Engineer: The target is glutathione S-transferase from Rhynchospora, possibly just one domain of it: MLQEAREAFKTLEQALGSKNFFGGDQIGYLDLAIGWYAFWIPIYEEIESVSIVDNKNAPLLKAWFAKILDVDMIKTSLPPRDKVYEFSKHLQAHWRNASPLK

The starting design is a 94-residue minibinder: SEELERELREKAMLLRLIIPPFPAAKFAKKHGDEEDFRLAKRLMRKLARIVGNRKVEEYVERVVDGLDRGEPEEFDEEEAAELFEDIREEVLAQ

The two are predicted to dock like this:
Amino acid sequence: MLQEAREAFKTLEQALGSKNFFGGDQIGYLDLAIGWYAFWIPIYEEIESVSIVDNKNAPLLKAWFAKILDVDMIKTSLPPRDKVYEFSKHLQAHWRNASPLK
Amino acid sequence: SEELERELREKAMLLRLIIPPFPAAKFAKKHGDEEDFRLAKRLMRKLARIVGNRKVEEYVERVVDGLDRGEPEEFDEEEAAELFEDIREEVLAQ
């Protein structure tokens, strides 16, 4: 299933091409709709030690991750990264029959 | 087992891409062109097929319908939880 996701992101990268954003020089609807990906995907990759979007697989999309996270509208909409990271780790441990977490 | 737990985490990860925790679309002051909407619809349908869960696919068709009308779906925490639980039940029943 992650391999199919990698293929979907390669296709998304092809649509981005050499543009700064999917909307061109400025963010468009698609950038707003999927900007969350630049935040969530790297967290999942770190926790699970996997690679979905990286400089070998999708270098232009990876560069877009950095650009979109620097957009004020996106940045101010995101929760604190360390809280999402720790919550995701606690869910992972819970699903593995780990001790109760607070 | 580890395989089932990994499958659940992968499906849950993809569902979070499908249902972001806040409605980013409420910040869209410009509509994308037809290509932007076509890409968004194709991506959402692809992710839902990868998850392979009927309720997620039905949710995505509602999202797509909203995009076609210019009425993006808003985040509904209760519905998101129901979708996560349905995926969990389906995976654990294997």
């Amino acid at each position: 299933m992650l391999q199919e996701a990698r293929e979907a992101f390669k296709t998304l990268e092809q649509a981005l091409g050499s543009k700064n954003f999917f909307g061109g020089d400025q963010i468009g609807y698609l950038d707003l709709a999927i900007g969350w990906y630049a935040f969530w995907i790297p967290i999942y990759e770190e926790i699970e030690s996997v690679s979905i979007v990286d400089n070998k697989n999708a270098p232009l999309l990876k560069a877009w991750f950095a650009k979109i996270l620097d957009v004020d509208m996106i940045k101010t909409s995101l929760p604190p990264r360390d809280k999402v990271y720790e919550f995701s780790k606690h869910l992972q441990a819970h699903w593995r029959n780990a001790s109760p977490l607070k | 087992s580890e395989e089932l737990e990994r499958e659940l985490r992968e499906k849950a990860m993809l569902l979070r891409l499908i249902i972001p925790p806040f409605p980013a679309a409420k910040f869209a002051k410009k509509h994308g062109d037809e290509e932007d909407f076509r890409l968004a619809k194709r991506l959402m349908r692809k992710l839902a097929r990868i998850v392979g869960n009927r309720k997620v696919e039905e949710y995505v068709e509602r999202v797509v319908d909203g995009l076609d009308r210019g009425e993006p779906e808003e985040f509904d925490e209760e519905e998101a939880a129901e979708l996560f639980e349905d995926i969990r039940e389906e995976v654990l029943a294997q």

Analyst: All structures and binding outcomes here are computed, and none is measured by experiment.

Engineer: Trial 1 makes the binder substitutions Ala12Ser and Phe22Gln. Ala12 rests on target Trp95, and Phe22 on target Trp36, Ser77 and Leu78. What happens?

Analyst: The modelled interface deteriorates sharply, leaving no reliable pose. Both substitutions put polar groups beside tryptophans, which may cost nonpolar contact in this design, but their effects cannot be separated.

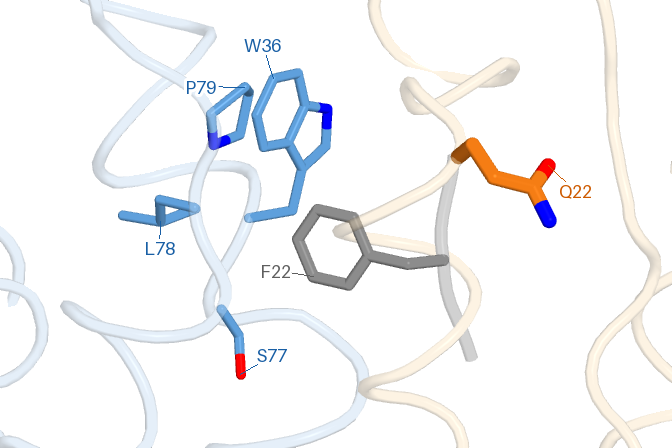
Phe22Gln near target Trp36, Ser77 and Leu78, with the old side chain gray, the new one orange and target residues blue. Only one of the repeated predictions is pictured each time, with dashes for its possible hydrogen bonds; only those that persist from model to model count as bonds in the text.

Engineer: Trial 2 returns to the start with Arg9Tyr and Glu10Arg. Arg9 forms a salt bridge with target Glu48, touches Gln92 and lies near the like-charged Arg96. Glu10 contacts target Met1 and Leu2.

Analyst: Predicted affinity is far lower, and the binder cannot be placed with confidence. Tyrosine cannot form that salt bridge, and position 10 reverses its charge, so either could contribute.

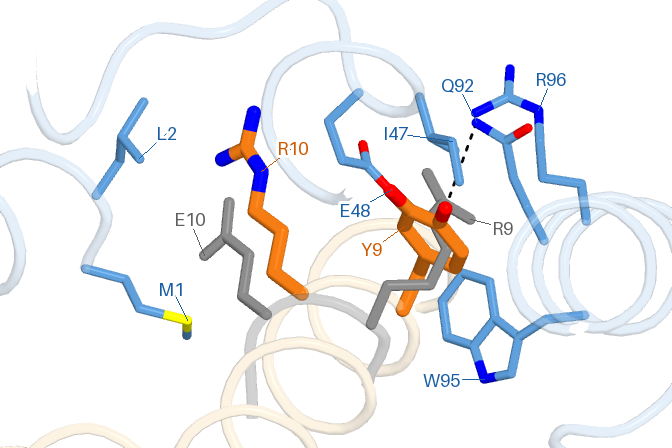
Arg9Tyr and Glu10Arg with target Met1, Leu2, Glu48, Gln92 and Arg96.

Engineer: Trial 3 pairs Phe22Ala, at the loop position against target Trp36, with Ile50Ser. Ile50, in the third helix, lies against target Met1 and Glu4.

Analyst: This is expected to be a much weaker binder, with no dependable pose. Shrinking two hydrophobic side chains at once probably leaves too little buried surface.

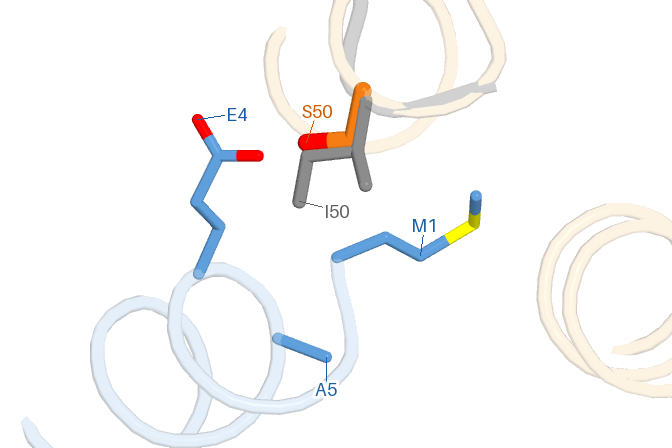
Ile50Ser, overlaid on the earlier pose, with target Met1, Glu4 and Ala5.

Engineer: Trial 4 has Met13Asn, Ala24Thr and Leu67Met. Met13 packs against target Trp40 and Tyr44, Ala24 grazes target Leu32, and Leu67 meets target Tyr29.

Analyst: It is far inferior by the score, and its placement is uncertain. A short, polar asparagine may cover the two aromatic rings poorly, though the other substitutions could matter too.

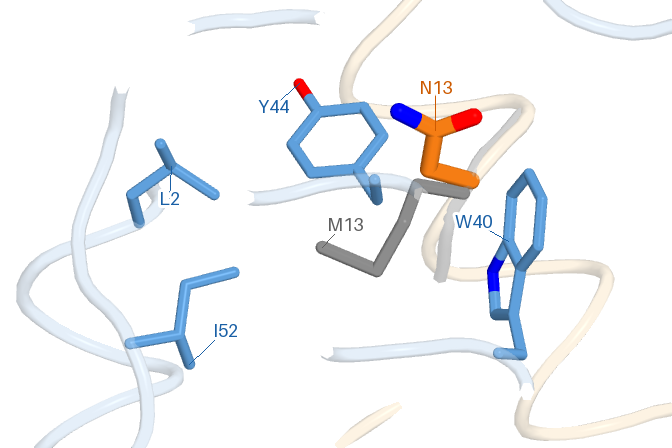
Met13Asn, superimposed on the earlier pose, with target Trp40, Tyr44 and Ile52.

Engineer: Trial 5 combines Arg9Asn, Leu17Tyr, Pro21Gly and Leu47Ala. Arg9 pairs with target Glu48, and Leu17 sits against target Tyr37, Trp40 and Ile41. Pro21 touches target Trp36, while Leu47 just reaches target Tyr37.

Analyst: The modelled interface deteriorates severely, and no clear pose emerges. Possible causes include the lost charge pair, a crowded tyrosine and a loop loosened by glycine.

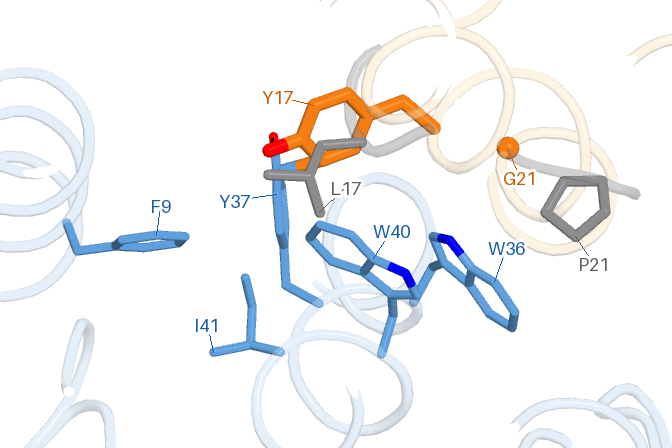
Leu17Tyr and Pro21Gly with target Trp36, Tyr37, Trp40 and Ile41.

Engineer: What about trial 6, with Glu7Asp, Arg9His and Phe27Gln? Glu7 brushes target Met1, Arg9 has its salt bridge, and Phe27 lies on target Met73 and Ser77.

Analyst: Predicted affinity is lower, again without a trustworthy pose. Mostly neutral histidine is probably a poor partner for target Glu48, and glutamine gives up a ring beside Met73. Arg9 has only been replaced alongside other residues, so its importance is unsettled.

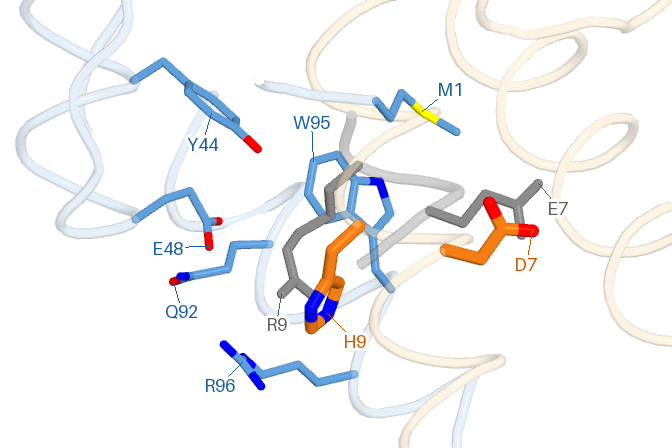
Arg9His and Glu7Asp with target Met1, Glu48, Gln92 and Arg96.

Engineer: Trial 7 makes Phe22Gln, Asp36Gln and Leu43Phe. Phe22 covers target Trp36, Ser77 and Leu78. In the third helix, Asp36 touches target Leu30, and Leu43 touches target Leu12 and Tyr37.

Analyst: The modelled interface improves, and this becomes the best design so far. Gln36 hydrogen bonds to the backbone of target Tyr29 and Leu30, while Phe43 adds target Ala8 and Phe9 to the leucine's contacts. A longer side chain able to donate hydrogen bonds, and a ring filling more of a hydrophobic patch, plausibly explain the gain. Gln22 makes no lasting contact, so Phe22 is dispensable in this combination.

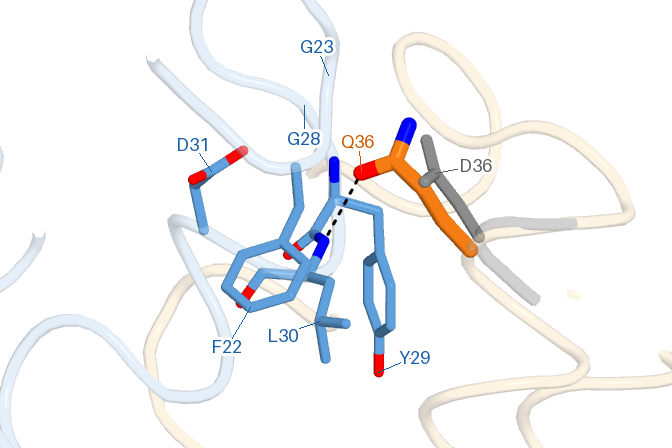
Asp36Gln with target Gly28, Tyr29 and Leu30.

Engineer: Trial 8 adds Leu17Phe and Arg88Tyr to that design. Leu17 now contacts target Phe9, Tyr37, Trp40 and Ile41, and Arg88 skims target Ala98.

Analyst: The variant is expected to be a weaker binder. Tyr88 reaches target Trp95, but Phe17 loses Trp40 while keeping its other contacts. Leucine may fit between these rings better than another rigid ring does.

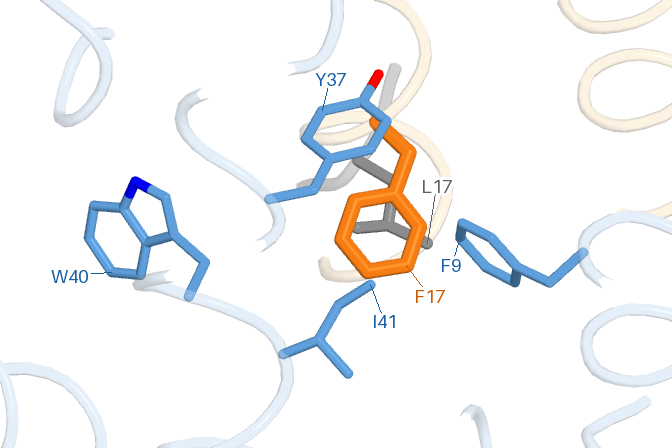
Leu17Phe among target Phe9, Tyr37, Trp40 and Ile41.

Engineer: Trial 9 tries Ile18Arg and Leu47Ser. Both old residues lightly touch target Tyr37, and Leu47 also grazes Ala8.

Analyst: Predicted affinity is much lower, with no credible pose. Such faint contacts do not explain it. These hydrophobic residues may support the binder's own fold.

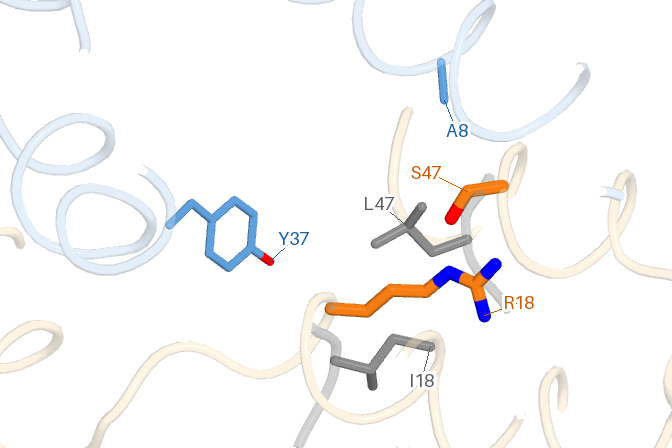
Leu47Ser and Ile18Arg, laid over the earlier pose, with target Ala8 and Tyr37.

Engineer: Trial 10 makes His31Tyr and Met44His. His31, in the second helix, only brushes target Gly28 and Tyr29, and Met44 does the same to target Tyr37.

Analyst: This one is superior by the score, so both substitutions join the best design so far. Tyr31 settles against target Gly28, Tyr29 and Leu32, and binder Gln36 gains packing with Tyr29. His44 stays marginal, suggesting that the larger ring at 31 supplies more of the benefit.

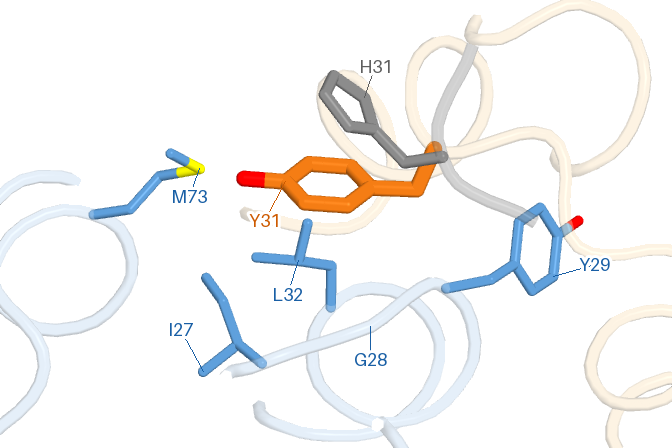
His31Tyr beside target Gly28, Tyr29, Leu32 and Met73.

Engineer: Trial 11 brings Glu10Lys, Ala25Ser and Leu92Phe. Glu10 rests on target Met1, Ala25 has no regular target contact, and Leu92 just reaches target Pro100.

Analyst: The modelled interface deteriorates greatly, and the pose becomes unreliable. As in trial 2, position 10 turns positive. That may be unfavorable near the target's amino terminus, but neither trial isolates it.

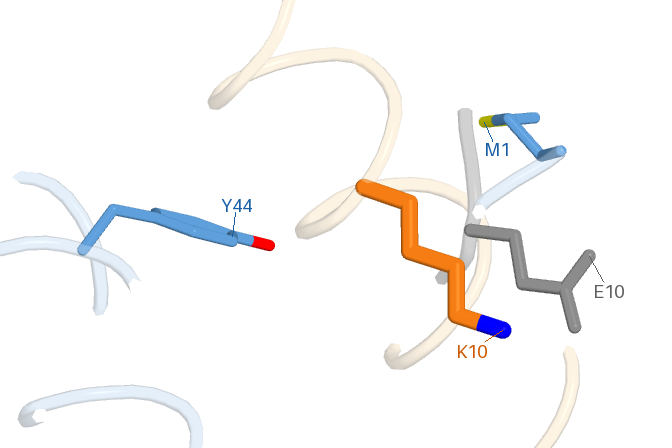
Glu10Lys with target Met1 and Tyr44.

Engineer: Trial 12 uses Leu14Ala, Glu85Asp and Arg88Val. Leu14 contacts target Met1, Arg88 now contacts target Pro100, and Glu85 has no steady partner on the target.

Analyst: A much weaker binder is expected. The pose shifts, and none of the new residues holds a target contact. Binder Lys11 also leaves target Met1, and Arg16 leaves target Leu91. The shorter side chains at 14 and 88 probably cannot reach their former partners.

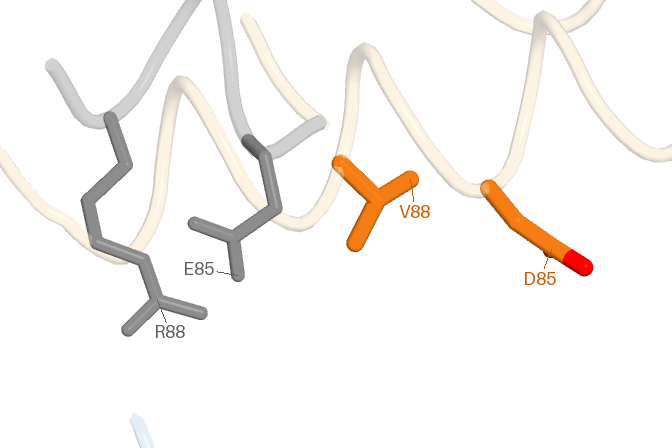
Arg88Val and Glu85Asp, with the old binder laid onto the new pose and no target residue near enough to draw.

Engineer: Trial 13 has Glu7Arg, Ala25Tyr, Tyr31Asn and Ala80Glu. Tyr31 lies against target Gly28, Tyr29 and Leu32, and Glu7 grazes target Met1. Neither alanine consistently touches the target.

Analyst: Predicted affinity is lower. Asn31 loses the tyrosine's contacts, while Tyr25 only skims target Leu32. Arg7 still grazes Met1, and Glu80 stays clear. This fits a need for a large ring at 31, without proving it.

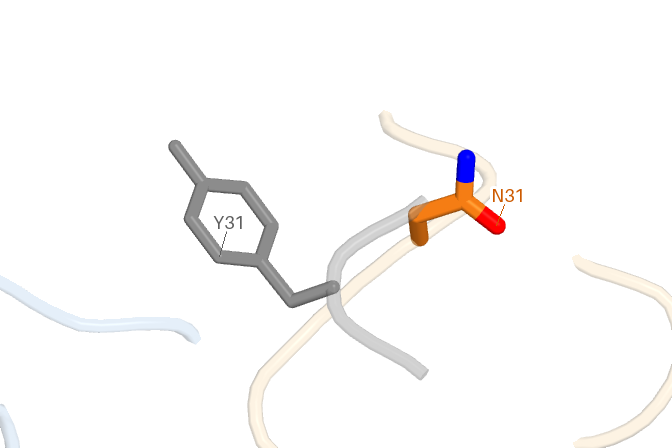
Tyr31Asn, with the old binder overlaid on the new pose and no target residue within drawing range.

Engineer: Trial 14 makes Met13Ala, Ala28Trp and Asp68Met. Met13 now only brushes target Leu2 and Tyr44, Ala28 sits against target Tyr29, and Asp68 has no stable contact.

Analyst: By the score it is far inferior, and no convincing pose remains. Tryptophan may be too bulky where alanine already meets the target, and shortening Met13 may add to the loss.

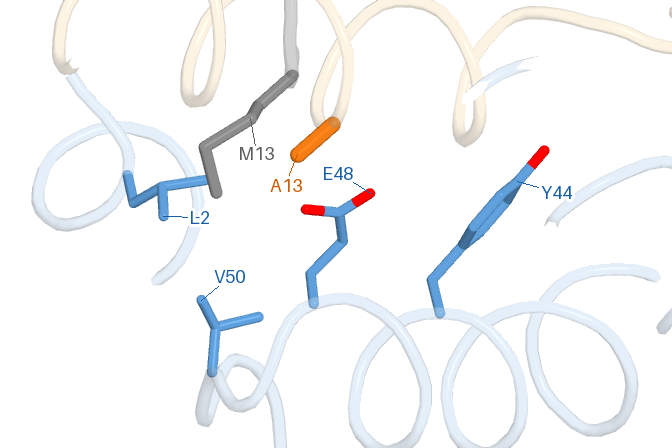
Met13Ala with target Leu2, Tyr44, Glu48 and Val50.

Engineer: Trial 15 combines Ala12Ser, Phe27Tyr, Phe37Lys and Asp68Glu. Ala12 lightly touches target Trp95, Phe27 is back on target Met73, and Phe37 meets target Tyr29. Asp68 has no steady contact.

Analyst: Predicted affinity is higher, and all four enter the best design so far. Ser12, Tyr27 and Lys37 keep the same partners, and Glu68 just reaches Tyr29. Elsewhere, binder Leu17 gains a backbone hydrogen bond to target Trp40, Ala24 meets target Ile74, and Phe43 meets target Ile34. The binder may seat better overall, but the contacts single out no substitution. Both changes from trial 1 are now present, showing how much context matters.

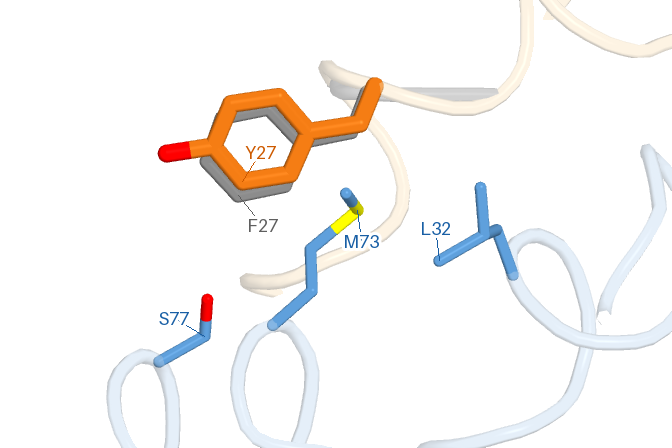
Phe27Tyr with target Leu32, Met73 and Ser77.

Engineer: Trial 16 tries Leu15Arg, Arg16Met, Phe43Tyr and Leu67Asn. Leu15 rests on target Trp95. Arg16 now forms a salt bridge with target Glu48 and lies along Leu91, Gln92 and Trp95. Phe43 contacts target Ala8, Phe9, Leu12, Ile34 and Tyr37, and Leu67 contacts target Ala33.

Analyst: The modelled interface deteriorates substantially. Arg15 keeps Trp95, but Met16 loses the salt bridge and moves to target Trp40, Tyr44 and Ser88. Tyr43 hydrogen bonds to the backbone of target Thr11 and Leu12 while leaving most of the hydrophobic patch, and Asn67 only grazes target Tyr29. The new hydrogen bonds apparently cannot repay the lost packing and charge pair.

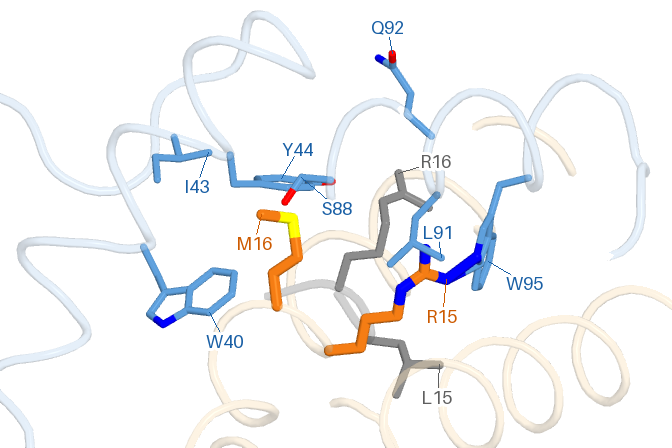
Arg16Met and Leu15Arg with target Trp40, Tyr44, Ser88, Leu91, Gln92 and Trp95.

Engineer: Trial 17 makes Arg16Phe, Lys46Glu and Val64Ile. Arg16 pairs with target Glu48, Lys46 skims target Glu4 and Ala8, and Val64 has no regular target contact.

Analyst: It is expected to be a weaker binder. Phe16 keeps target Leu91, Gln92 and Trp95 and adds Trp40 and Tyr44, but cannot pair with Glu48. Glu46 only brushes Ala8, and Ile64 stays away. Although binder Arg49 gains a salt bridge with target Glu4, Leu17 and Glu77 lose hydrogen bonds. Extra packing at 16 seems a poor exchange for the charge.

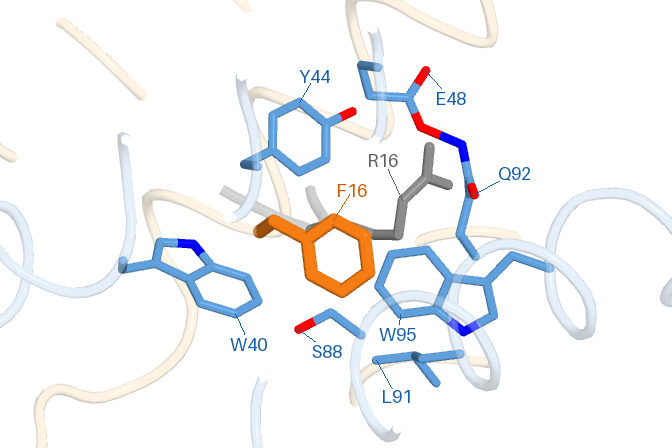
Arg16Phe with target Trp40, Tyr44, Glu48, Leu91, Gln92 and Trp95.

Engineer: Trial 18 has Lys11Leu, Leu15Trp and His44Val. Leu15 sits on target Trp95. Lys11 lightly touches target Met1, and His44 grazes target Ala33 and Ile34.

Analyst: Predicted affinity is considerably lower. Leu11 packs against Met1 and Val44 brushes target Tyr37, while Trp15 trades Trp95 for target Leu91. Binder Arg16 loses target Gln92, and Leu17 loses its hydrogen bond to target Trp40. The bulky tryptophan may be unsettling the first helix.

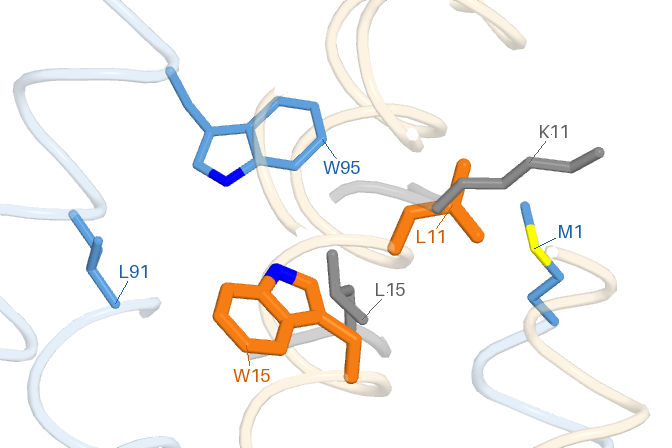
Lys11Leu and Leu15Trp with target Met1, Leu91 and Trp95.

Engineer: Trial 19 makes Tyr31His, Gln36Asp, Phe43Leu and Leu67Phe. Tyr31 contacts target Gly28, Leu32 and Met73, and Gln36 bonds to the backbone of target Tyr29 and Leu30. Phe43 fills the patch around target Leu12, and Leu67 touches target Ala33.

Analyst: The result is far inferior by the score, and the pose shifts. His31 loses contact, Asp36 loses the hydrogen bonds, and Leu43 keeps only target Leu12 and Tyr37. Phe67 gains target Tyr29, but binder Arg16 loses its salt bridge as Arg9 takes over. Three substitutions restore starting residues, supporting the joint value of Tyr31, Gln36 and Phe43.

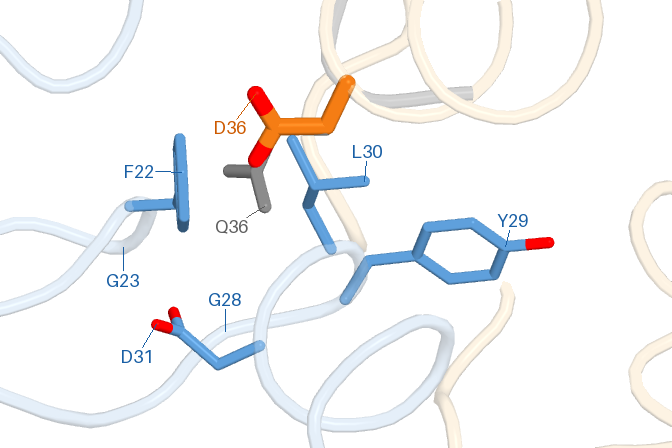
Gln36Asp with target Gly28, Tyr29 and Leu30.

Engineer: Which design is best overall?

Analyst: The one from trial 15, which also carries the substitutions from trials 7 and 10. Its predicted interface is confident, and it is far superior to the start by the score. Its sequence is: SEELERELREKSMLLRLIIPPQPAAKYAKKYGDEEQKRLAKRFHRKLARIVGNRKVEEYVERVVDGLERGEPEEFDEEEAAELFEDIREEVLAQ

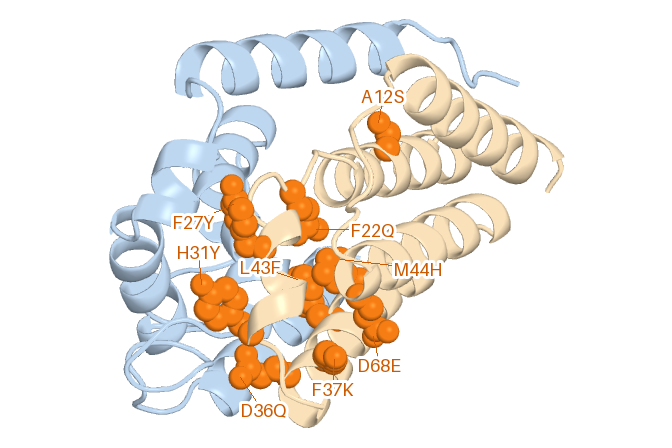
The final complex, with the target pale blue, the binder pale orange and side chains that differ from the start as orange spheres.

Engineer: What does this target want from a binder?

Analyst: The predictions favor phenylalanine at binder position 43, filling the hydrophobic patch around target Phe9, Leu12 and Tyr37. They favor glutamine at 36, bonding to the backbone of target Tyr29 and Leu30, and tyrosine at 31, against target Gly28, Leu32 and Met73. On the first helix, they favor Arg16 opposite target Glu48, with leucines at 14, 15 and 17 against target Met1, Trp95 and Tyr37, respectively. Binder Pro20 and Pro21 cover target Trp36, and a small Ala28 fits beside target Tyr29.

They appear to disfavor larger rings at binder positions 15, 17 and 28, a hydroxyl on the ring at 43, positive charge at 10, and loss of the charge at 16. Shortening Met13, Leu14, Leu47 or Ile50 also accompanies lower predicted affinity. Every trial changes several residues, so each of these preferences is an inference from combinations.